Reshaping a nanobody against an acyl carrier protein

An acidic protein poses an awkward chemical problem: its exposed hydrophobic side chains lie among carboxylates, so a binder must cover the former without stripping the latter of water and leaving them unpaired. The target here was such a protein, an acyl carrier protein from Periweissella, and the binder was a nanobody. All structures and outcomes described here were computed, and none was measured.

Target sequence: MTKQDIYNTISASIMEQFNLSADKIKPELNFLNDIDADSIDFVELVLDLEDHFDVEIPDEDAEKLVTLQNTVDYIADKKGITA

Starting nanobody: QVQLVESGGGLVQVGGSLRLSCVVSGSTSSFIGEGWYRQAPGKRREMVADILFRSLTNYAGSVKGRFTISRDNAKKTSYLQMNNVKPEDTGVYYCRLVSRDNYWGQGTQVTVSS

Predicted complex (target, then binder):
């Protein structure tokens, strides 16, 4: 599994959950400002990430998941993936 | 064990104001969001106001400009300030702490009368 694999997986999840077109997907996509999401939407995203990647994401770490790239980097770090 | 207790409900006249409080007991300093929800008789529970990560507020369209959600971190208390209330605001109001484990209060009744 590479960072690109992680990026592609998260991108697919976000497009499905928030009904976004592929042209909205970019590393700097901001989950708080660029997506009309409330607290429940964000919990569902976190739980989906945990399920897809078999990781645990404490609530305190959820604040770090601000952009698509931040989220990719977080998952990669949790799984020990450097490239 | 996290517990949520609402207070401040009651009878309020149309155009009036009411402030609801939700005290969170138990040991948590981290959560994804806090919210206020309401349920009118015969209707589904709906979100009224939400704070994502203690900073980003969201409101139902029907309450924008009239209701304000806020938090006093020192008191572990969430507030819903209800101004210029309308008959459609009548219902049971629930606070919610949104985390990996969702927590709900037992509800407080708000009744708007003419």
């Amino acid at each position: 599994m590479t960072k690109q694999d992680i990026y592609n997986t998260i991108s697919a999840s976000i497009m499905e959950q928030f009904n976004l077109s592929a042209d909205k997907i970019k590393p700097e996509l901001n989950f708080l400002n660029d997506i009309d999401a409330d607290s429940i939407d964000f919990v569902e995203l976190v739980l989906d990430l945990e399920d897809h990647f078999d990781v645990e994401i404490p609530d305190e770490d959820a604040e770090k998941l601000v952009t698509l790239q931040n989220t990719v980097d977080y998952i990669a770090d949790k799984k020990g993936i450097t490239a | 064990q996290v517990q949520l207790v609402e207070s401040g409900g009651g009878l309020v006249q149309v155009g009036g104001s009411l402030r609801l409080s939700c005290v969170v007991s138990g040991s948590t300093s981290s959560f994804i969001g806090e919210g206020w929800y309401r349920q009118a008789p015969g209707k589904r529970r709906e979100m009224v106001a939400d704070i994502l990560f203690r900073s980003l507020t969201n409101y139902a369209g029907s309450v924008k400009g009239r209701f304000t959600i806020s938090r006093d971190n020192a008191k572990k208390t969430s507030y819903l300030q209800m101004n210029n209330v309308k008959p459609e605001d009548t219902g049971v109001y629930y606070c919610r702490l949104v985390s990996r484990d969702n927590y709900w209060g037992q509800g407080t009744q708000v009744t708007v009368s003419s």

Residues are numbered sequentially along each chain, not by an antibody scheme. Substitutions always belong to the nanobody, and each design was built on the running best and compared with it.

Design 1. I32R in CDR1 and S55T in CDR2 were applied to the starting nanobody, which had no reliable pose from which to read contacts. The pair was predicted to boost binding greatly and became the running best. R32 lay against target V43, formed salt bridges with E50 and D59, and hydrogen-bonded to the I57 backbone. T55 made hydrogen bonds to target E63, one through its own backbone. Arginine plausibly suited this spot because its stem can cover a hydrophobic residue while its tip reaches carboxylates, though the two effects were not separated.

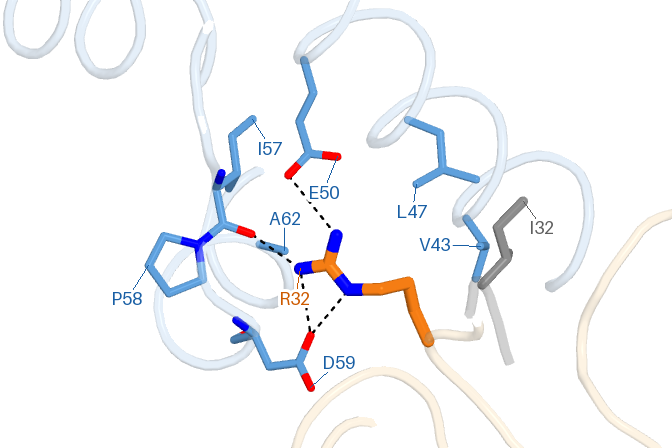
I32R near target V43, E50, I57 and D59, with the old binder laid onto the new pose; in all close-ups the old side chain is gray, the new one orange and the target's residues blue. In every panel, a dashed line is a polar contact in that particular model; the text follows the consensus of the predictions, so the two can differ.

Design 2. F53W and R54V changed neighbors in CDR2. F53 had nestled among target F42, V43, V46, D59, A62 and E63, while R54 held E63 through a salt bridge and a backbone hydrogen bond. The calculation strongly disfavored the pair. No dependable pose emerged. Altering a broad contact while removing the adjacent salt bridge may have been too much for this background.

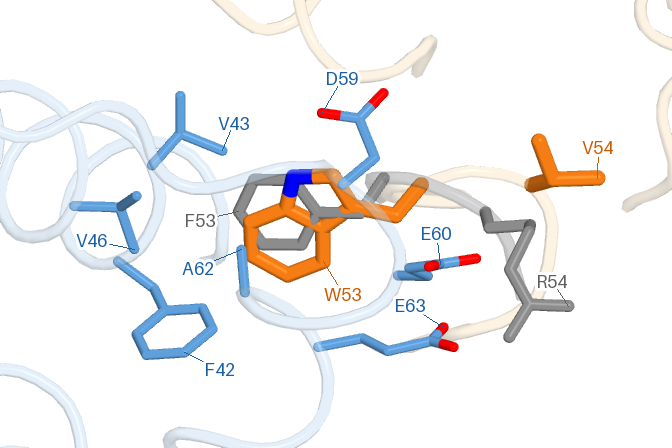
F53W and R54V with target F42, V43, V46, D59, E60, A62 and E63.

Design 3. D50N removed the charge from a CDR2 residue that hydrogen-bonded to target S39, and F53L replaced the ring lying against F42 and its neighbors. This design was far inferior by the score and had no trustworthy pose. Leucine may have covered too little of the patch, or asparagine may have been a poorer partner for serine.

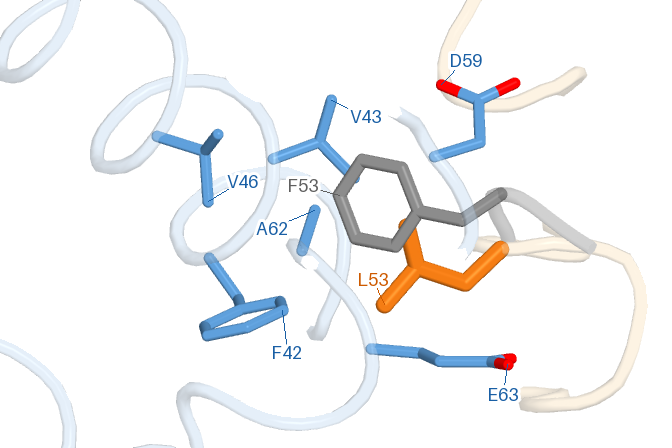
F53L with target F42, V43, V46, D59, A62 and E63.

Design 4. D50Y and F53R put a ring at the contact with target S39 and a charge at the contact with F42, V43 and V46. They were predicted to be severely damaging, and the binder could not be placed with confidence. Despite the nearby acids, arginine was probably a poor match for those hydrophobic residues, and tyrosine may have crowded the serine.

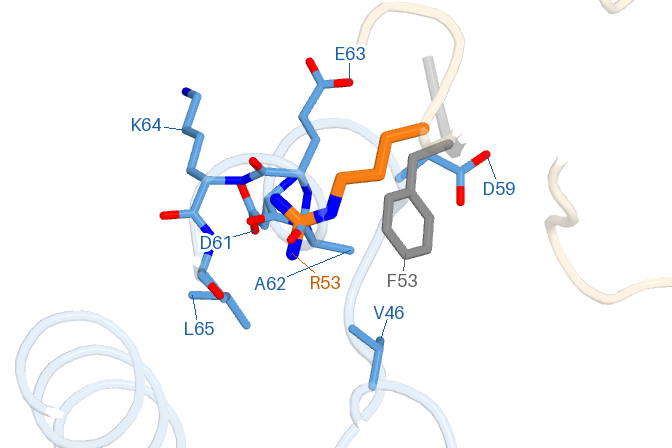
F53R near target V46, D59, A62 and E63, with the variant laid onto the earlier design's pose.

Design 5. F53Y added a hydroxyl to the same ring, and L56R replaced a CDR2 leucine that touched target L32 and F42 and made a backbone hydrogen bond to E63. The combination was predicted to diminish binding sharply. No convincing pose remained. Both changes brought polar groups to hydrophobic contacts, which may have been costly to bury.

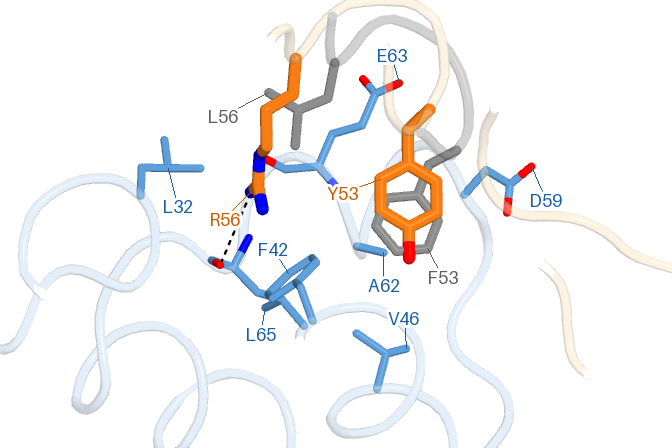
F53Y and L56R with target L32, F42, V46, A62 and E63.

Design 6. L52M altered a CDR2 residue resting on target S39 and V43, and R96F a CDR3 residue that only grazed I40. The result was inferior by the score. M52 reached target L32, S39 and F42, F96 lay against I40, and binder Y37, D50 and R54 gained contacts. However, binder R54 and T55 lost their backbone hydrogen bonds to target E63, and L56 left F42. That shift in CDR2 may have outweighed the gains.

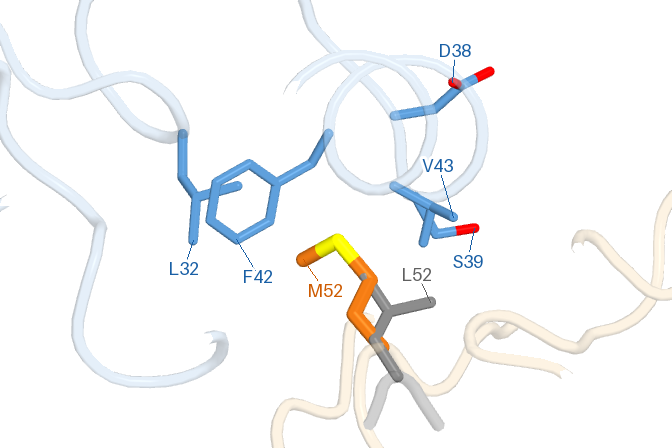
L52M with target L32, D38, S39, F42 and V43.

Design 7. L52Q made the contact with target S39 and V43 polar, while R54Y replaced the arginine paired with E63. The pair was predicted to be highly deleterious, leaving the pose unresolved. An amide would be expected to pack less favorably than leucine, and the lost salt bridge may have added to the cost.

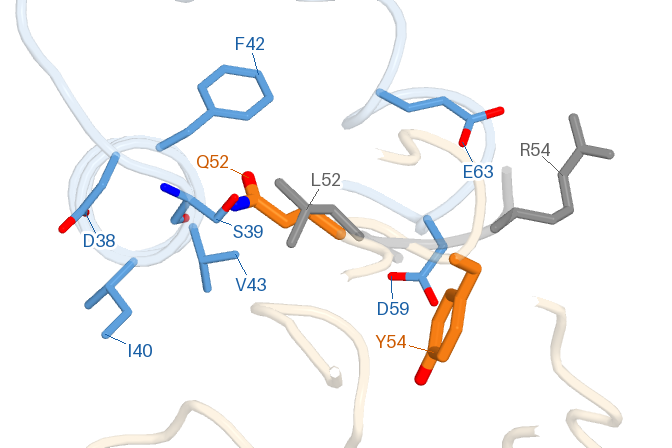
L52Q and R54Y near target S39, V43, D59 and E63, with the variant laid onto the earlier design's pose.

Design 8. G33L added a side chain at a CDR1 position with no steady target contact, and F53W enlarged the ring on the patch around target F42. The calculation favored this design, which became the running best. L33 covered target S39 and I40, and W53 kept the phenylalanine's partners. Binder L52 moved from V43 to F42, and R100 in CDR3 gained contact with L47 and a salt bridge to D51, although R54 and T55 lost their backbone bonds to E63. The new leucine plausibly filled a gap, but the tryptophan's share was unknown.

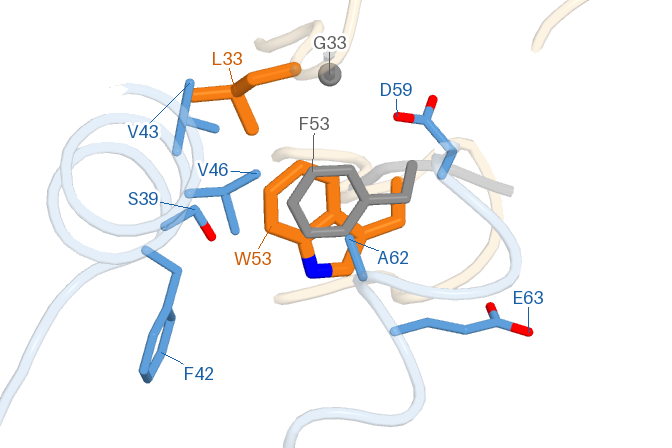
G33L and F53W with target S39, F42, V43, V46, D59, A62 and E63.

Design 9. S30N changed a CDR1 residue with no persistent target contact, and R54V replaced an arginine that by now merely brushed target D59. Together they were predicted to be beneficial and were carried forward as the running best. N30 still had no steady partner. V54 packed against target D59 and E60, the backbone bonds from binder positions 54 and 55 to E63 returned, and L56 settled against E63. Valine may have seated the loop more closely. F53W and R54V, strongly disfavored in design 2, now coexisted, suggesting that their effect depended on background, perhaps on L33.

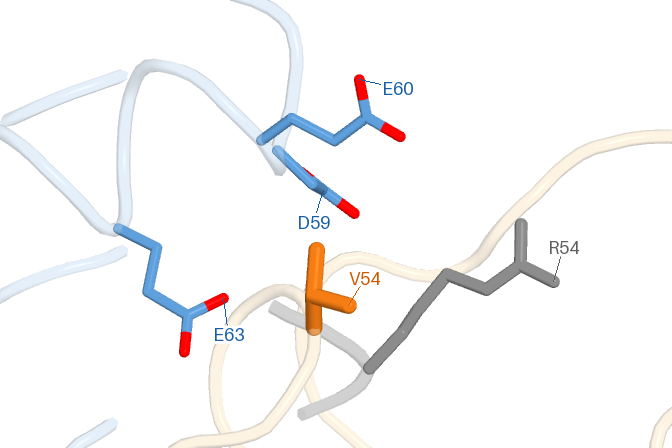
R54V with target D59, E60 and E63.

Design 10. L52S shortened the side chain touching target S39 and F42, and R100L replaced an arginine that lay along L47 and formed salt bridges with E50 and D51. The design proved far inferior by the score, with no credible pose. Lost hydrophobic packing, lost charge pairing or both could have been responsible.

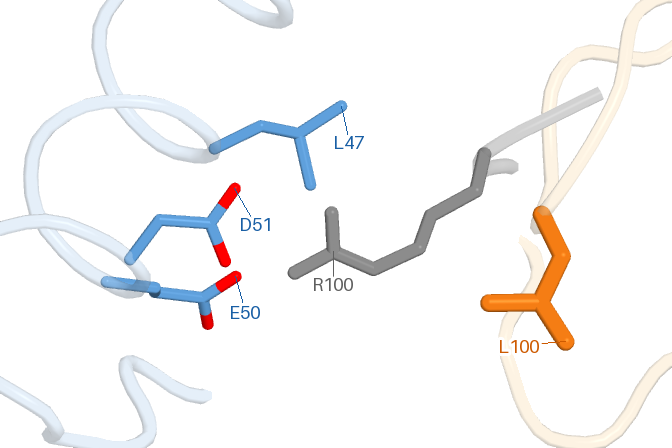
R100L near target L47, E50 and D51, with the variant laid onto the earlier design's pose.

Design 11. F31K changed a CDR1 residue that scarcely met target D59, and W53G removed the ring spanning F42, V43, V46, D59, A62 and E63. A steep drop in binding was predicted. K31 made a backbone hydrogen bond to target D59, but G53 only skimmed D59 and E63. Binder R32, L33 and L52 found new contacts, while L52 left S39 and V54 left D59 and E60. The space vacated by tryptophan was the likeliest cause.

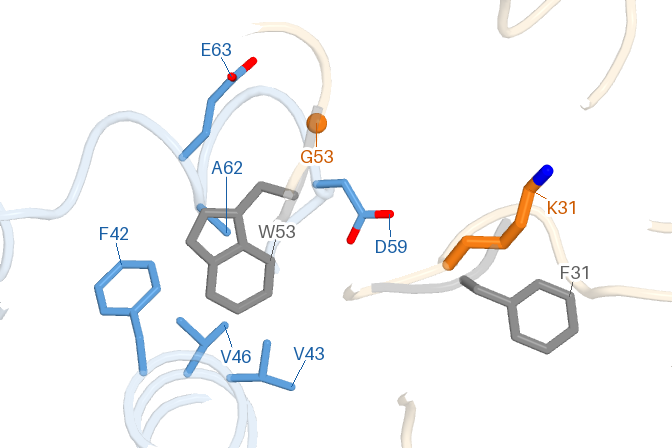
F31K and W53G with target F42, V43, V46, D59, A62 and E63.

Design 12. R32L replaced the arginine touching target V43, E50, I57 and D59, and T55S trimmed a methyl from the residue bonded to E63. The calculation disfavored them. S55 preserved the hydrogen bonds, whereas L32 packed against target V43 and L47 but gave up the salt bridges and the bond to I57. This suggested that added hydrophobic contact could not replace the arginine's polar interactions.

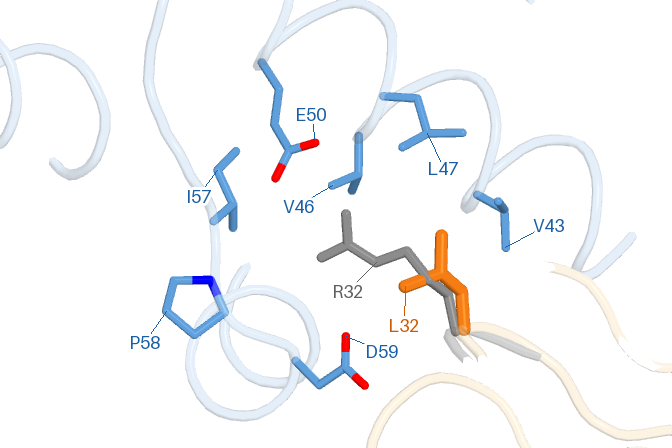
R32L with target V43, L47, E50, I57 and D59.

Design 13. L52F enlarged the residue against target S39 and F42, and S99A removed a hydroxyl from a CDR3 residue in faint contact with V43 and L47. These substitutions were predicted to be very damaging, and no reliable pose was found. A rigid ring may not have fitted the leucine's space, though the serine could also have supported its own loop.

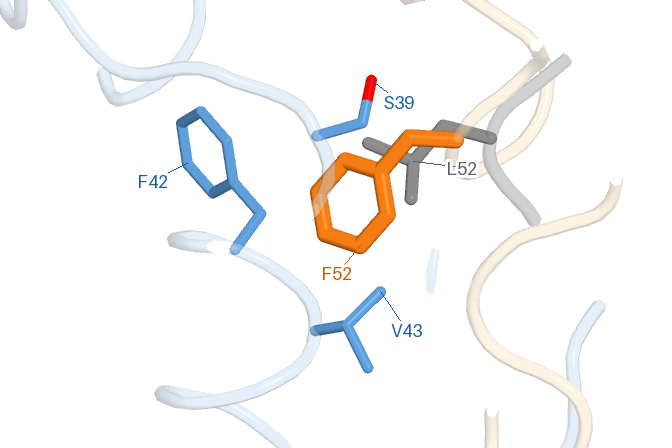
L52F with target S39, F42 and V43.

Design 14. R32V and R100L replaced two arginines, the first paired with target E50 and D59, the second with E50 and D51. They were predicted to diminish binding drastically. The pose became uncertain, probably because neither aliphatic replacement could pair with this cluster of acids.

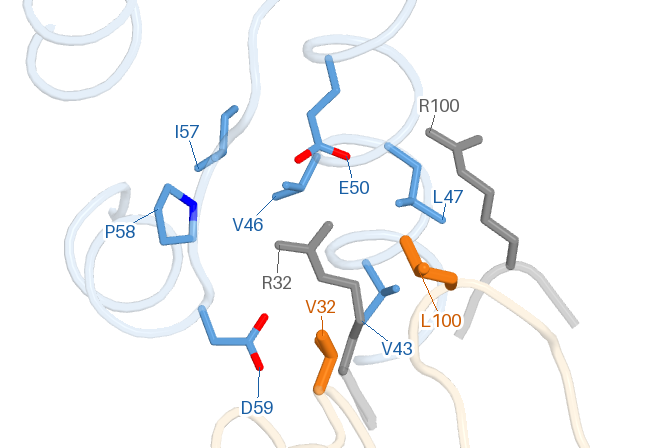
R32V and R100L with target V43, L47, E50 and D59.

Design 15. L33K put a charge where leucine covered target S39 and I40, and D50P replaced the aspartate hydrogen-bonded to S39. The calculation weighed heavily against this design and gave no firm pose. Lysine may have been ill suited beside isoleucine, while proline would remove the hydrogen bond and could distort the binder's strand.

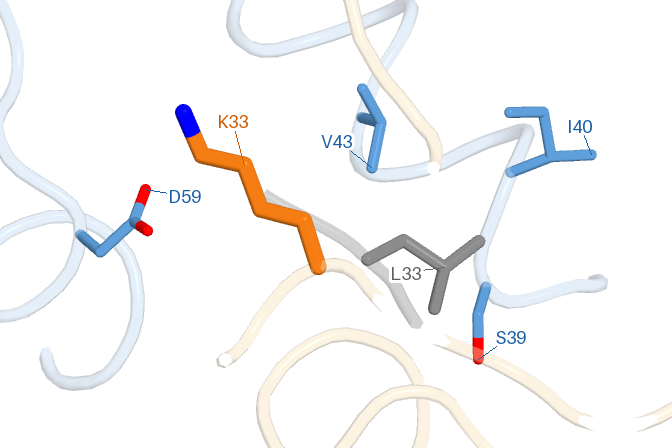
L33K near target S39, I40, V43 and D59, with the variant laid onto the earlier design's pose.

Design 16. V54H replaced the valine that packed against target D59 and E60 and bonded to E63 through its backbone, and T55N changed the neighboring partner of E63. The pair was predicted to be deleterious. H54 hydrogen-bonded to target D59, and N55 both touched and hydrogen-bonded to E63. Yet both backbone bonds to E63 disappeared, as did the packing by binder V54 and L56, suggesting that the loop sat less snugly.

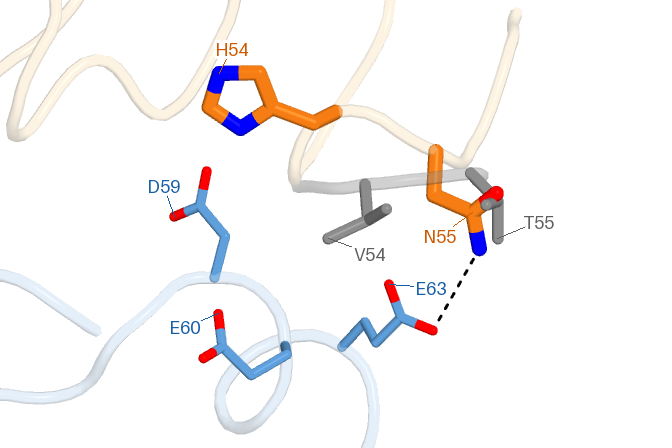
V54H and T55N with target D59, E60 and E63.

The overall best was design 9, which carried S30N, I32R, G33L, F53W, R54V and S55T. It was far superior to the start by the score and had a confidently predicted interface.

Final nanobody: QVQLVESGGGLVQVGGSLRLSCVVSGSTSNFRLEGWYRQAPGKRREMVADILWVTLTNYAGSVKGRFTISRDNAKKTSYLQMNNVKPEDTGVYYCRLVSRDNYWGQGTQVTVSS

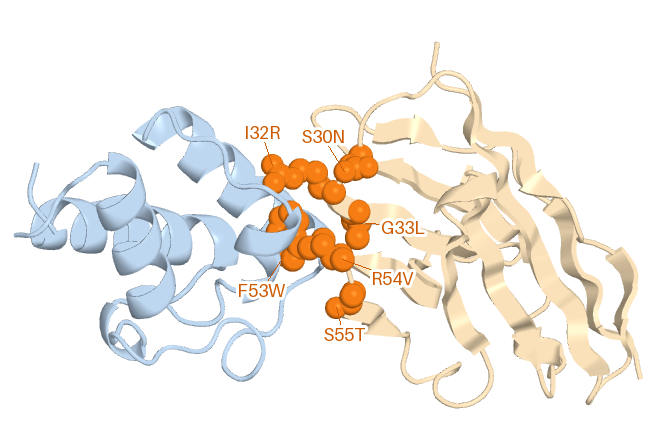
The whole final complex, with the target pale blue, the binder pale orange and the side chains that differ from the start shown as orange spheres.

For this mostly helical site, the predictions favored a hydrophobic center with charge pairing at its edge, though paired substitutions left each preference an inference. Binder position 53 suited tryptophan or phenylalanine over target F42, V43, V46 and A62. Leucines at binder positions 33 and 52 covered target S39, I40 and F42, with V98 also on I40, while binder D50 and N58 hydrogen-bonded to S39. Arginines at 32 and 100 laid their stems on target V43 and L47 and paired with E50, D51 and D59. Compact V54 and T55, beside L56, held CDR2 against target E63.

The predictions argued against making those arginines aliphatic, shrinking the ring at 53, disturbing D50 or L52, and placing polar or charged groups at binder positions 33, 53 or 56. Positive charge was favored where it could form salt bridges, rather than everywhere on this acidic surface.